# Reshaping an antibody interface against a Mucilaginibacter response regulator

The target is a response regulator from Mucilaginibacter, possibly just one domain of it, and the binder is an antibody Fv. Nothing here is measured in a lab: the structures are predictions, and each outcome is computed from the modelled interface.

Target sequence: MQESIFESDRFAMKKLIFIDDSPLDHFILKRILNKYNLAYEINCTANAEEVIGFLEKNRLNRALLPDVILLDIYMPEFNGWQFLEKVQRIYPNLSKPFKLYILSSSINPKDIDHAKQYNCVKSFVFKPITKEVLERLVDEEISEVK

Starting design: VH: QVQLTESGPGLVAPSQSLSITCTVSGFSLTSYGVHWVRQPPGKGLEWLVVILADGFALYNSALKSRLSISKDNSKSQVFLKMNSLQTDDTAMYYCARFGPMQYWGQGTTLTVSS VL: DIELTQSPATLSVTPGDSVSLSCRASQSVSSNLHWYQQKSHESPRLLIKYASTLESGIPSRFSGSGSGTDFTLSINSVETEDFGMYFCQQMYGEHTTFGGGTKLEIK

Computed backbone of the complex, before any changes:
Amino acid sequence: MQESIFESDRFAMKKLIFIDDSPLDHFILKRILNKYNLAYEINCTANAEEVIGFLEKNRLNRALLPDVILLDIYMPEFNGWQFLEKVQRIYPNLSKPFKLYILSSSINPKDIDHAKQYNCVKSFVFKPITKEVLERLVDEEISEVK
Amino acid sequence: QVQLTESGPGLVAPSQSLSITCTVSGFSLTSYGVHWVRQPPGKGLEWLVVILADGFALYNSALKSRLSISKDNSKSQVFLKMNSLQTDDTAMYYCARFGPMQYWGQGTTLTVSS
Amino acid sequence: DIELTQSPATLSVTPGDSVSLSCRASQSVSSNLHWYQQKSHESPRLLIKYASTLESGIPSRFSGSGSGTDFTLSINSVETEDFGMYFCQQMYGEHTTFGGGTKLEIK
């Protein structure tokens, strides 16, 4: 049967990893995605090191690799810049590139300039995450896939 | 400019119900949720409930059986109802925009007295 | 629910002193902790968001630090307009909670 090809080609789910250690933020994000039927498969985690291991293990598996990473770089005891350095080293070896968005409570110009050194970082996103923010991420992903 | 304004009955008898309204401007209720917070005279702040942008509500566990919240997105209004009022429900009632509470209303006083 | 304990309950100081106010959470709230000032007959005013980010328009003598369970609001060289109540708030859990407050008063 070929009916699943139509759904796969037209409304393929994008994979989103949300790295954040707030259960409320995880809950809100999942509700927005479900309520507005946004085309993301989401994995929420507080463990950035496990994400690094996951990316390295699956670097050749396009179906398992994420399309988008949302990163709360400001989690406690978390060196977000060292994390981005690790991602930077593995990023060229991935069979599917992703876009990484840094979540922040405010924009610090030094952090914006620093983040430009990393190929994977697309931009900053302000907290709280809103429907409008997520709709833009979906729209950009749909457009760029073409 | 973001603005929130509470309106309510002022004085209510014990065992009756509270109905108060938060009217917002400067943002859409489909983009941001709204908290309700109360403060008894001379005491601290107590969070009551939040209604999220998608309409889902998270309630203070101790008060959940007496609280209900709803909204009308087109009128930019949030409605709080609290049943079975007692004298210790006497407080200033505030609404505030979801997120860190940068924007607060000026509050409306509720007195529960016979 | 996550309990927030503020200490001291009251802090009496002379203008020009530097002070620190403590907020402790019963479990980790990451950096999802905010600080508010409330003066008599006013609504609370956001000072610090996400533990350490100064809200726009707040004087730089205010600062926040900490993560996890232990948080501090510092005021460098207290001014007369700083007297009032200070509350911490966590938004980590589904149920937001406030601390009991610290009263900053003139000695």

Numbering runs sequentially along each chain rather than following an antibody scheme. Binder residues are labelled heavy-chain or light-chain, and unlabelled residues belong to the target.

The heavy chain starts out against a target helix, with heavy-chain Leu52, Phe56 and Phe98 covering the target's Phe27 and Ile28, and heavy-chain Asp54 paired with Arg31. The light chain spans the neighbouring loops around Asp21, Pro76 and Ser105. Each candidate is built on and compared with the template, the best design so far.

## 1. Light-chain S30A + S31I + Y92L

The two serines hydrogen-bond to Asp21 and the Tyr74 backbone, respectively, while the tyrosine lies along Asp21 to Pro23. The result is a large predicted loss, with no reliable pose. Stripping polar groups from this edge may be responsible, though the mutations cannot be separated.

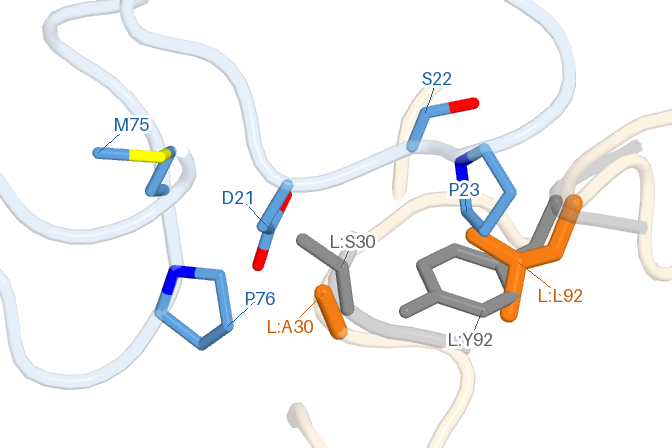
Light-chain Y92L + S30A overlaid on the earlier pose near Asp21, Pro23 and Pro76, with old side chains gray, new ones orange and target residues blue. Here and below, any dashes link polar atoms that lie close in one sampled model; only those that persist from model to model count as bonds in the text.

## 2. Heavy-chain D54Y + G99M, light-chain Y50F + G93F

The aspartate forms the Arg31 salt bridge, the tyrosine rests on Ser105 and Lys127, and the glycines graze Pro128 and Leu24. This candidate underperforms badly in silico and cannot be placed with confidence. Losing the charge pair or crowding the glycine sites could explain it.

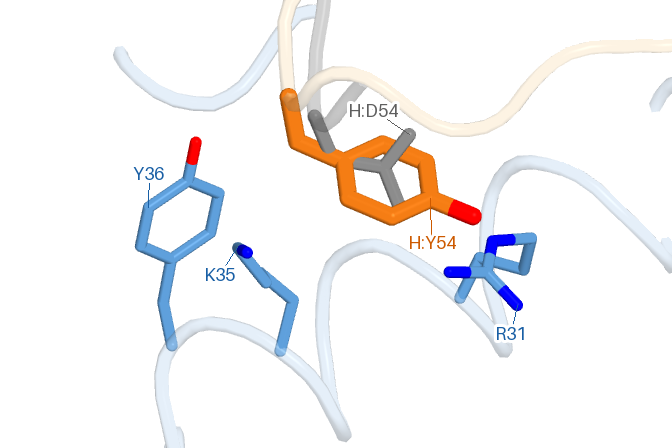
Heavy-chain D54Y overlaid on the earlier pose beside Arg31, Lys35 and Tyr36.

## 3. Heavy-chain A53F + F98M, light-chain N32Y

The alanine only brushes Tyr36, the phenylalanine sits on Ile28 and Pro128, and the asparagine hardly reaches Ser22 and Asp25. A large predicted gain makes this the new template.

Heavy-chain Phe53 nestles among Arg31, Ile32, Lys35 and Tyr36, and heavy-chain Met98 meets Leu24 and Ile28. Light-chain Tyr32 hydrogen-bonds to Asp20, Asp25, Asp72 and Lys127, although light-chain Lys49 lets go of Ser105. The rings plausibly fill underused space, one against hydrocarbon surfaces and the other carrying a hydroxyl into an acidic pocket.

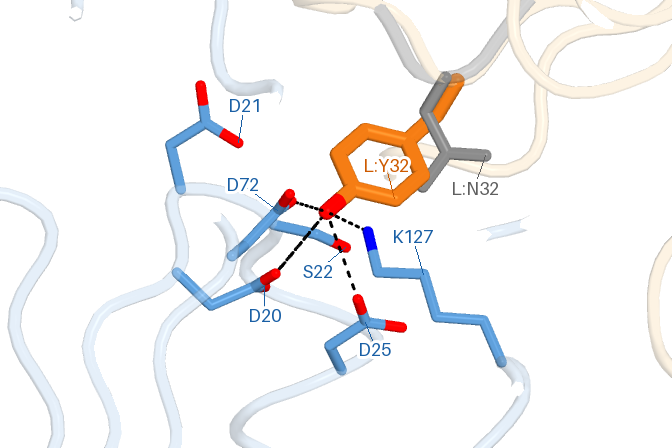
Light-chain N32Y with Asp20, Asp25, Asp72 and Lys127.

## 4. Heavy-chain M98F

This mutation returns the methionine on Leu24 and Ile28 to phenylalanine. The prediction is essentially unchanged, so the template keeps methionine. The ring covers the same residues, suggesting that either hydrophobic side chain serves and that the previous gain comes from one or both of the other mutations.

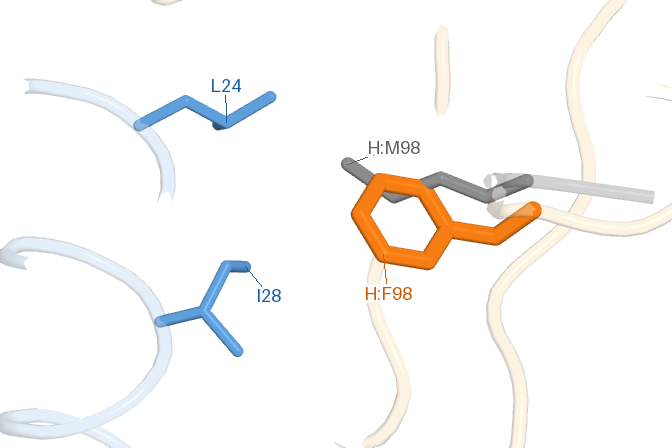
Heavy-chain M98F beside Leu24 and Ile28.

## 5. Heavy-chain T30L, light-chain S30G + S31D

The threonine's backbone hydrogen-bonds to Tyr36. Light-chain Ser30 bonds to Asp21, while light-chain Ser31 now only skims Tyr74 and Pro76. Together the mutations give a predicted loss.

The leucine keeps the backbone bond, but the glycine gives up the bond to Asp21. The new aspartate pairs with Lys127 while sitting close to Asp72, so repulsion may offset that salt bridge.

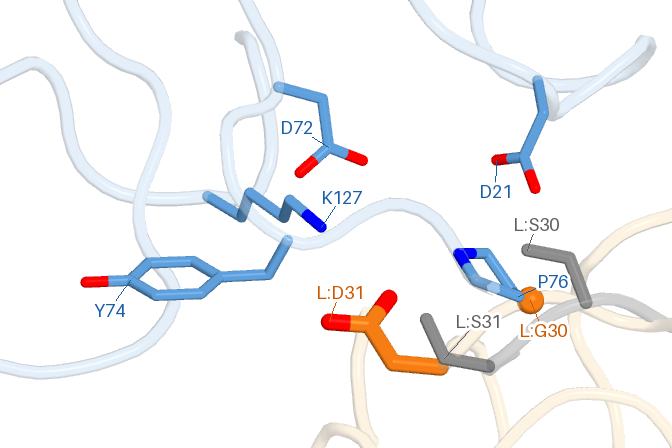
Light-chain S31D + S30G near Asp21, Asp72 and Lys127.

## 6. Heavy-chain T30S, light-chain S30T + Y50H

The outgoing threonine bonds to Tyr36 and the serine to Asp21, and the tyrosine leans on Ser105 and Lys127. In silico, the candidate underperforms by a wide margin. No dependable pose emerges, so contacts cannot explain why these fairly conservative mutations cost so much.

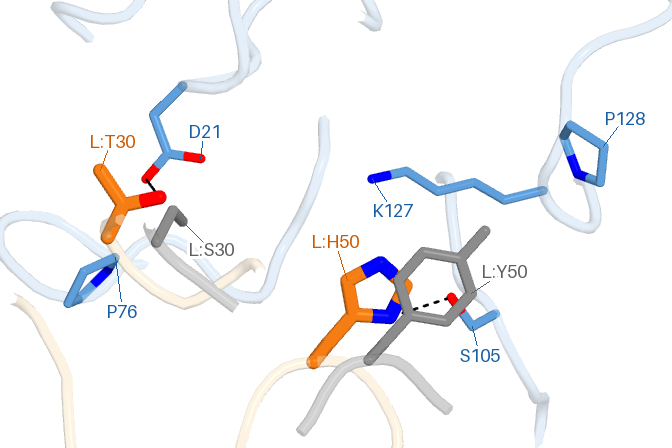
Light-chain S30T + Y50H with Asp21, Pro76, Ser105 and Lys127.

## 7. Heavy-chain Y32L

This tyrosine rests against Thr130. The candidate comes out about level with the template and is not carried forward. Leucine touches both Pro128 and Thr130, and light-chain Lys49 regains Ser105, but heavy-chain Leu52 leaves Ile28. A ring seems dispensable here.

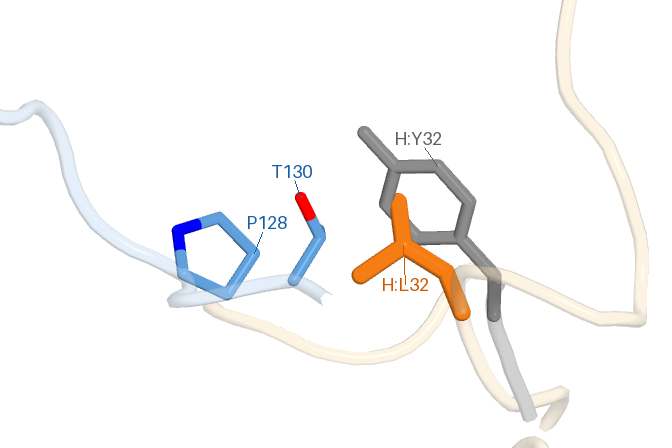
Heavy-chain Y32L next to Pro128 and Thr130.

## 8. Heavy-chain L52W + D54E, light-chain T53H

The leucine covers Phe27 and Ile28, the aspartate pairs with Arg31, and the threonine hydrogen-bonds to Ser105. The predicted loss is large and the pose uncertain. Each mutation enlarges a side chain already in contact, which makes crowding a reasonable guess.

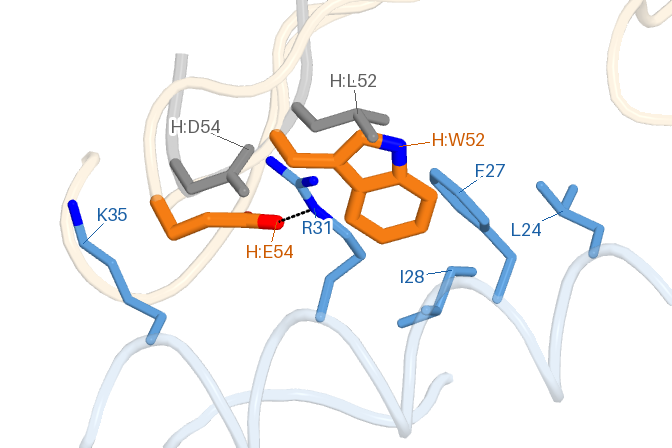
Heavy-chain D54E + L52W near Phe27, Ile28, Arg31 and Lys35.

## 9. Heavy-chain L52W

Here only the leucine on Phe27 and Ile28 changes. This alone brings a large predicted loss.

Tryptophan keeps both partners and adds Leu24, but heavy-chain Met98 and the backbone of light-chain Tyr92 lose their hold on Leu24. Light-chain Tyr32 also loses its bond to Asp25. The bulky indole probably wedges its neighbours out of position, which could be enough to explain candidate 8.

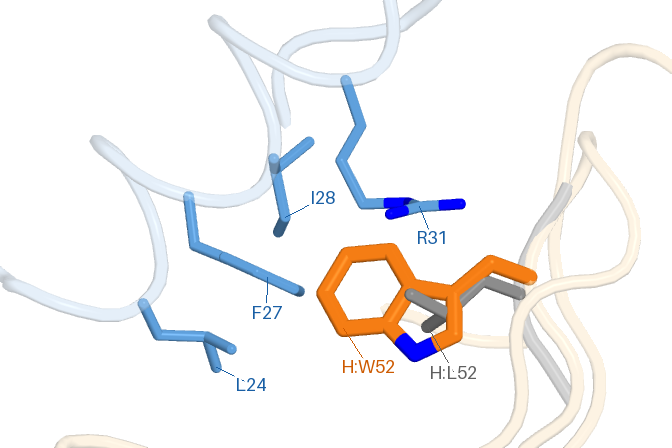
Heavy-chain L52W with Leu24, Phe27 and Ile28.

## 10. Heavy-chain S31D + D54I, light-chain S30A + G93L

In the template, these positions respectively bond to Glu132, pair with Arg31, bond to Asp21 and graze Leu24. The combination strongly underperforms in silico, leaving no trustworthy pose. Likely liabilities include an acid placed near Glu132 and the removal of polar partners for Arg31 and Asp21.

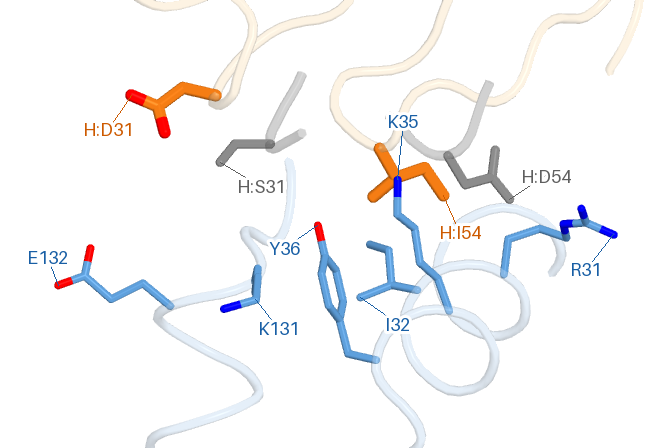
Heavy-chain D54I + S31D near Arg31, Lys35 and Glu132.

## 11. Heavy-chain T30D + F53Y + F56L, light-chain Y32H

The threonine bonds to Tyr36, the phenylalanines line the helix from Phe27 to Tyr36, and the tyrosine occupies the acidic pocket. A large predicted loss follows, without a credible pose. Histidine may be too short to reproduce the tyrosine's bonds, but the heavy-chain mutations could matter as much.

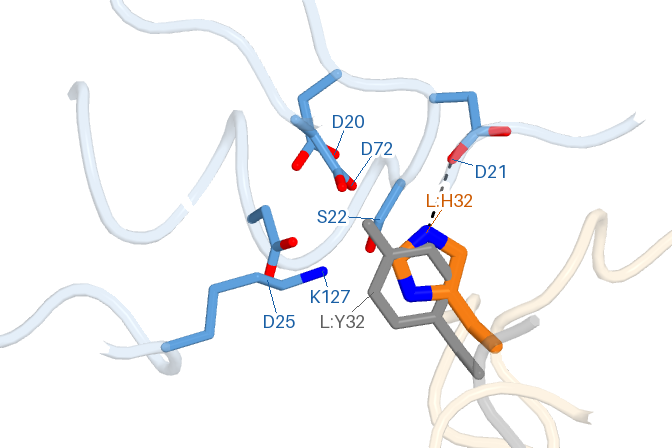
Light-chain Y32H with Asp20, Asp25, Asp72 and Lys127.

## 12. Heavy-chain S31N + F56Y + M98F, light-chain M91N

The serine bonds to Glu132, and the phenylalanine lies on Phe27 and Arg31. Heavy-chain Met98 covers Leu24 and Ile28, while light-chain Met91 just brushes Ser22 and Leu24. This candidate outperforms the template in silico, and all its mutations are carried forward.

Heavy-chain Asn31 bonds to Thr130, Glu132 and the backbone of Lys131 and Glu132. The other mutated sites keep their partners, while heavy-chain Thr30 loses its bond to Tyr36. The new amide network is the likeliest contributor, although no candidate isolates it.

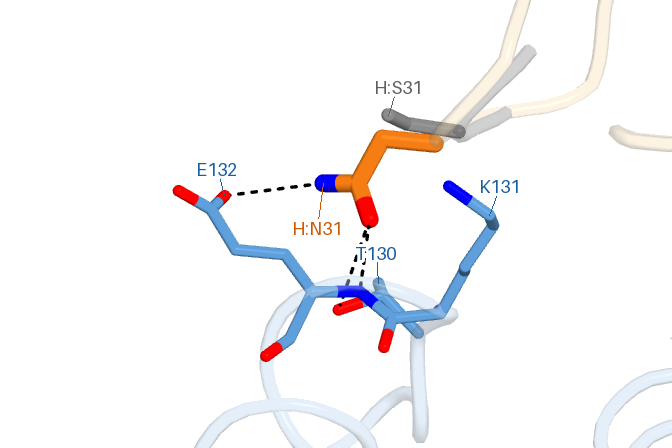
Heavy-chain S31N beside Thr130, Lys131 and Glu132.

## 13. Heavy-chain N31D + P100G, light-chain Y50H

The asparagine holds Thr130 to Glu132, the proline barely reaches Pro128, and the tyrosine sits on Ser105 and Lys127. The outcome is a large predicted loss.

Aspartate forfeits the amide's bonds and puts a negative charge near Glu132, a probable source of repulsion. Glycine makes no lasting contact. Histidine bonds to Ser105 but lacks the tyrosine's packing, and light-chain Thr53 loses its own Ser105 bond.

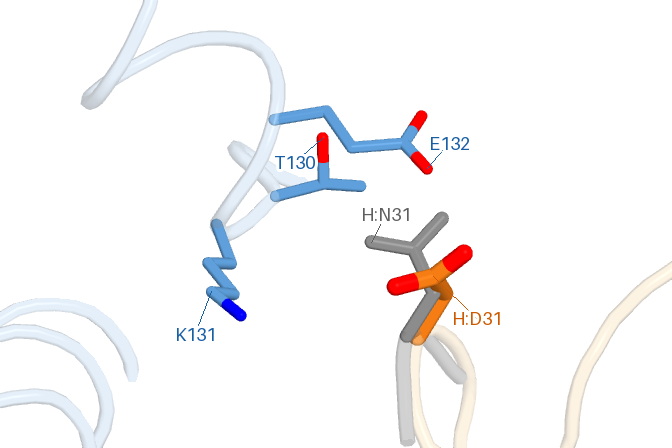
Heavy-chain N31D beside Thr130, Lys131 and Glu132.

## 14. Heavy-chain F53I

In the current template this ring touches Arg31, Ile32, Lys35 and Lys131. Isoleucine underperforms in silico. It reaches only Ile32 and Lys131, and heavy-chain Asn31 loses its bonds to Thr130 and Lys131. The shorter, branched side chain apparently cannot span the patch as the ring does.

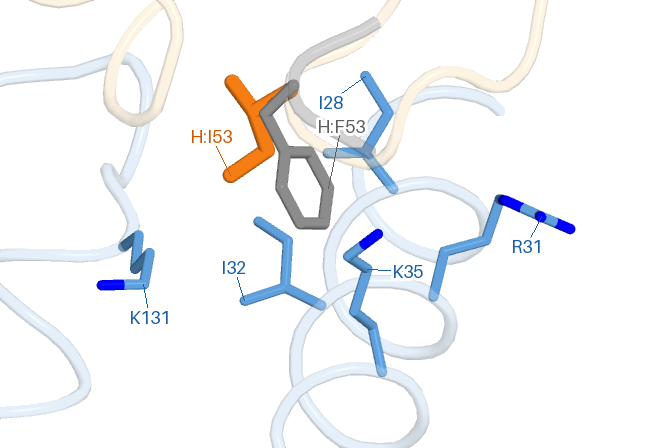
Heavy-chain F53I with Arg31, Ile32, Lys35 and Lys131.

## 15. Light-chain S31Y

The serine makes only glancing contact with Tyr74 and Pro76. Replacing it gives a predicted gain, and the mutation joins the template.

The tyrosine packs against Asp72 and Pro76 and hydrogen-bonds to Asp72 and Lys127, while light-chain Tyr32 gives up its Asp72 bond. A neutral hydroxyl can both donate and accept, which probably suits these opposite charges better than the aspartate of candidate 5.

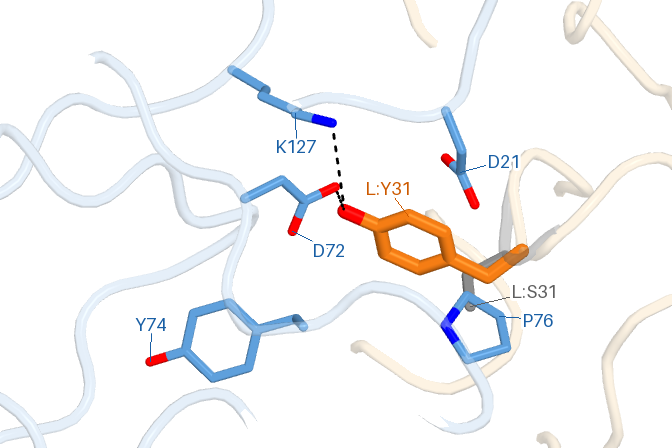
Light-chain S31Y near Asp72, Pro76 and Lys127.

## 16. Heavy-chain Y32F, light-chain Y31F + Y50R + Y92S

In order, these tyrosines rest on Thr130, bridge Asp72 and Lys127, cover Ser105 and Lys127, and lie along Asp21 to Pro23. The candidate underperforms heavily in silico.

Light-chain Phe31 shifts toward Tyr74 and Met75 without the hydroxyl's bonds. Light-chain Arg50 pairs with Asp72 but approaches the like-charged Lys127, and light-chain Ser92 retains only its backbone bonds. Heavy-chain Phe32 moves to Pro128, and the heavy-chain Asn31 network thins. Several of these changes may share the cost.

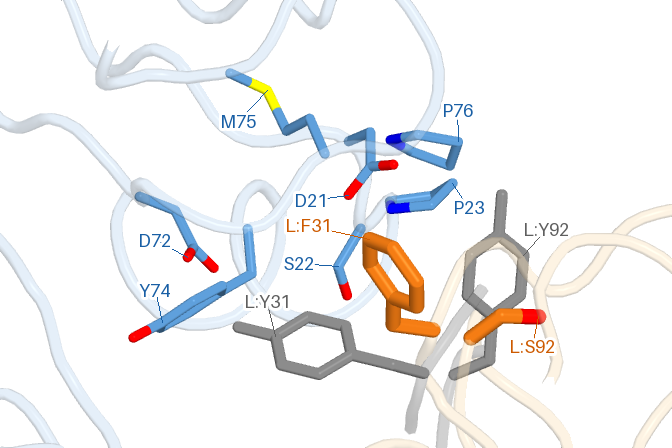
Light-chain Y31F + Y92S with Asp21, Pro23, Asp72, Tyr74 and Pro76.

## The final design and what the target wants

Candidate 15 is the overall best, with a large predicted gain over the start. It carries heavy-chain S31N + A53F + F56Y and light-chain S31Y + N32Y + M91N.

Final design: VH: QVQLTESGPGLVAPSQSLSITCTVSGFSLTNYGVHWVRQPPGKGLEWLVVILFDGYALYNSALKSRLSISKDNSKSQVFLKMNSLQTDDTAMYYCARFGPMQYWGQGTTLTVSS VL: DIELTQSPATLSVTPGDSVSLSCRASQSVSYYLHWYQQKSHESPRLLIKYASTLESGIPSRFSGSGSGTDFTLSINSVETEDFGMYFCQQNYGEHTTFGGGTKLEIK

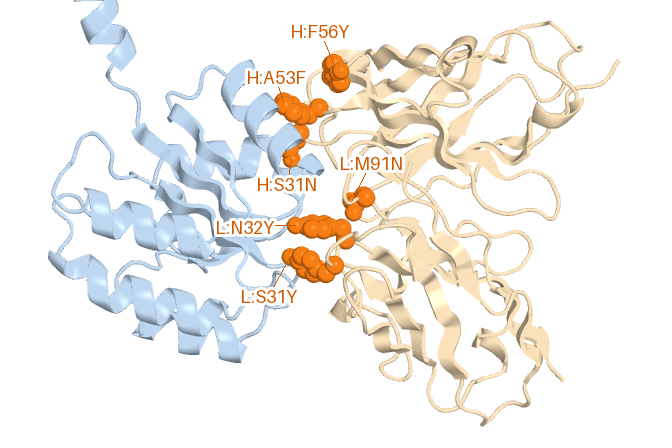
The final complex, with the target pale blue, the binder pale orange and side chains that differ from the start as orange spheres.

Along the helix from Leu24 to Tyr36, the predictions favor hydrophobic side chains of fitting size. That means leucine rather than tryptophan at heavy-chain 52, phenylalanine rather than isoleucine at heavy-chain 53, and either phenylalanine or methionine at heavy-chain 98. The best designs also keep a ring at heavy-chain 56 and the salt bridge from heavy-chain Asp54 to Arg31.

At the polar sites, they favor neutral hydrogen-bonding groups with enough reach: light-chain Tyr31 and Tyr32 for the target's aspartate cluster and Lys127, and heavy-chain Asn31 for Thr130 to Glu132. Of these, only light-chain Tyr31 is tested alone.

The predictions disfavor candidates that put a charge beside a like charge, even when a salt bridge comes with it, and those that replace light-chain Ser30, Tyr50 or Tyr92. Both cautions rest on combined mutations, so the cost at any single position remains uncertain.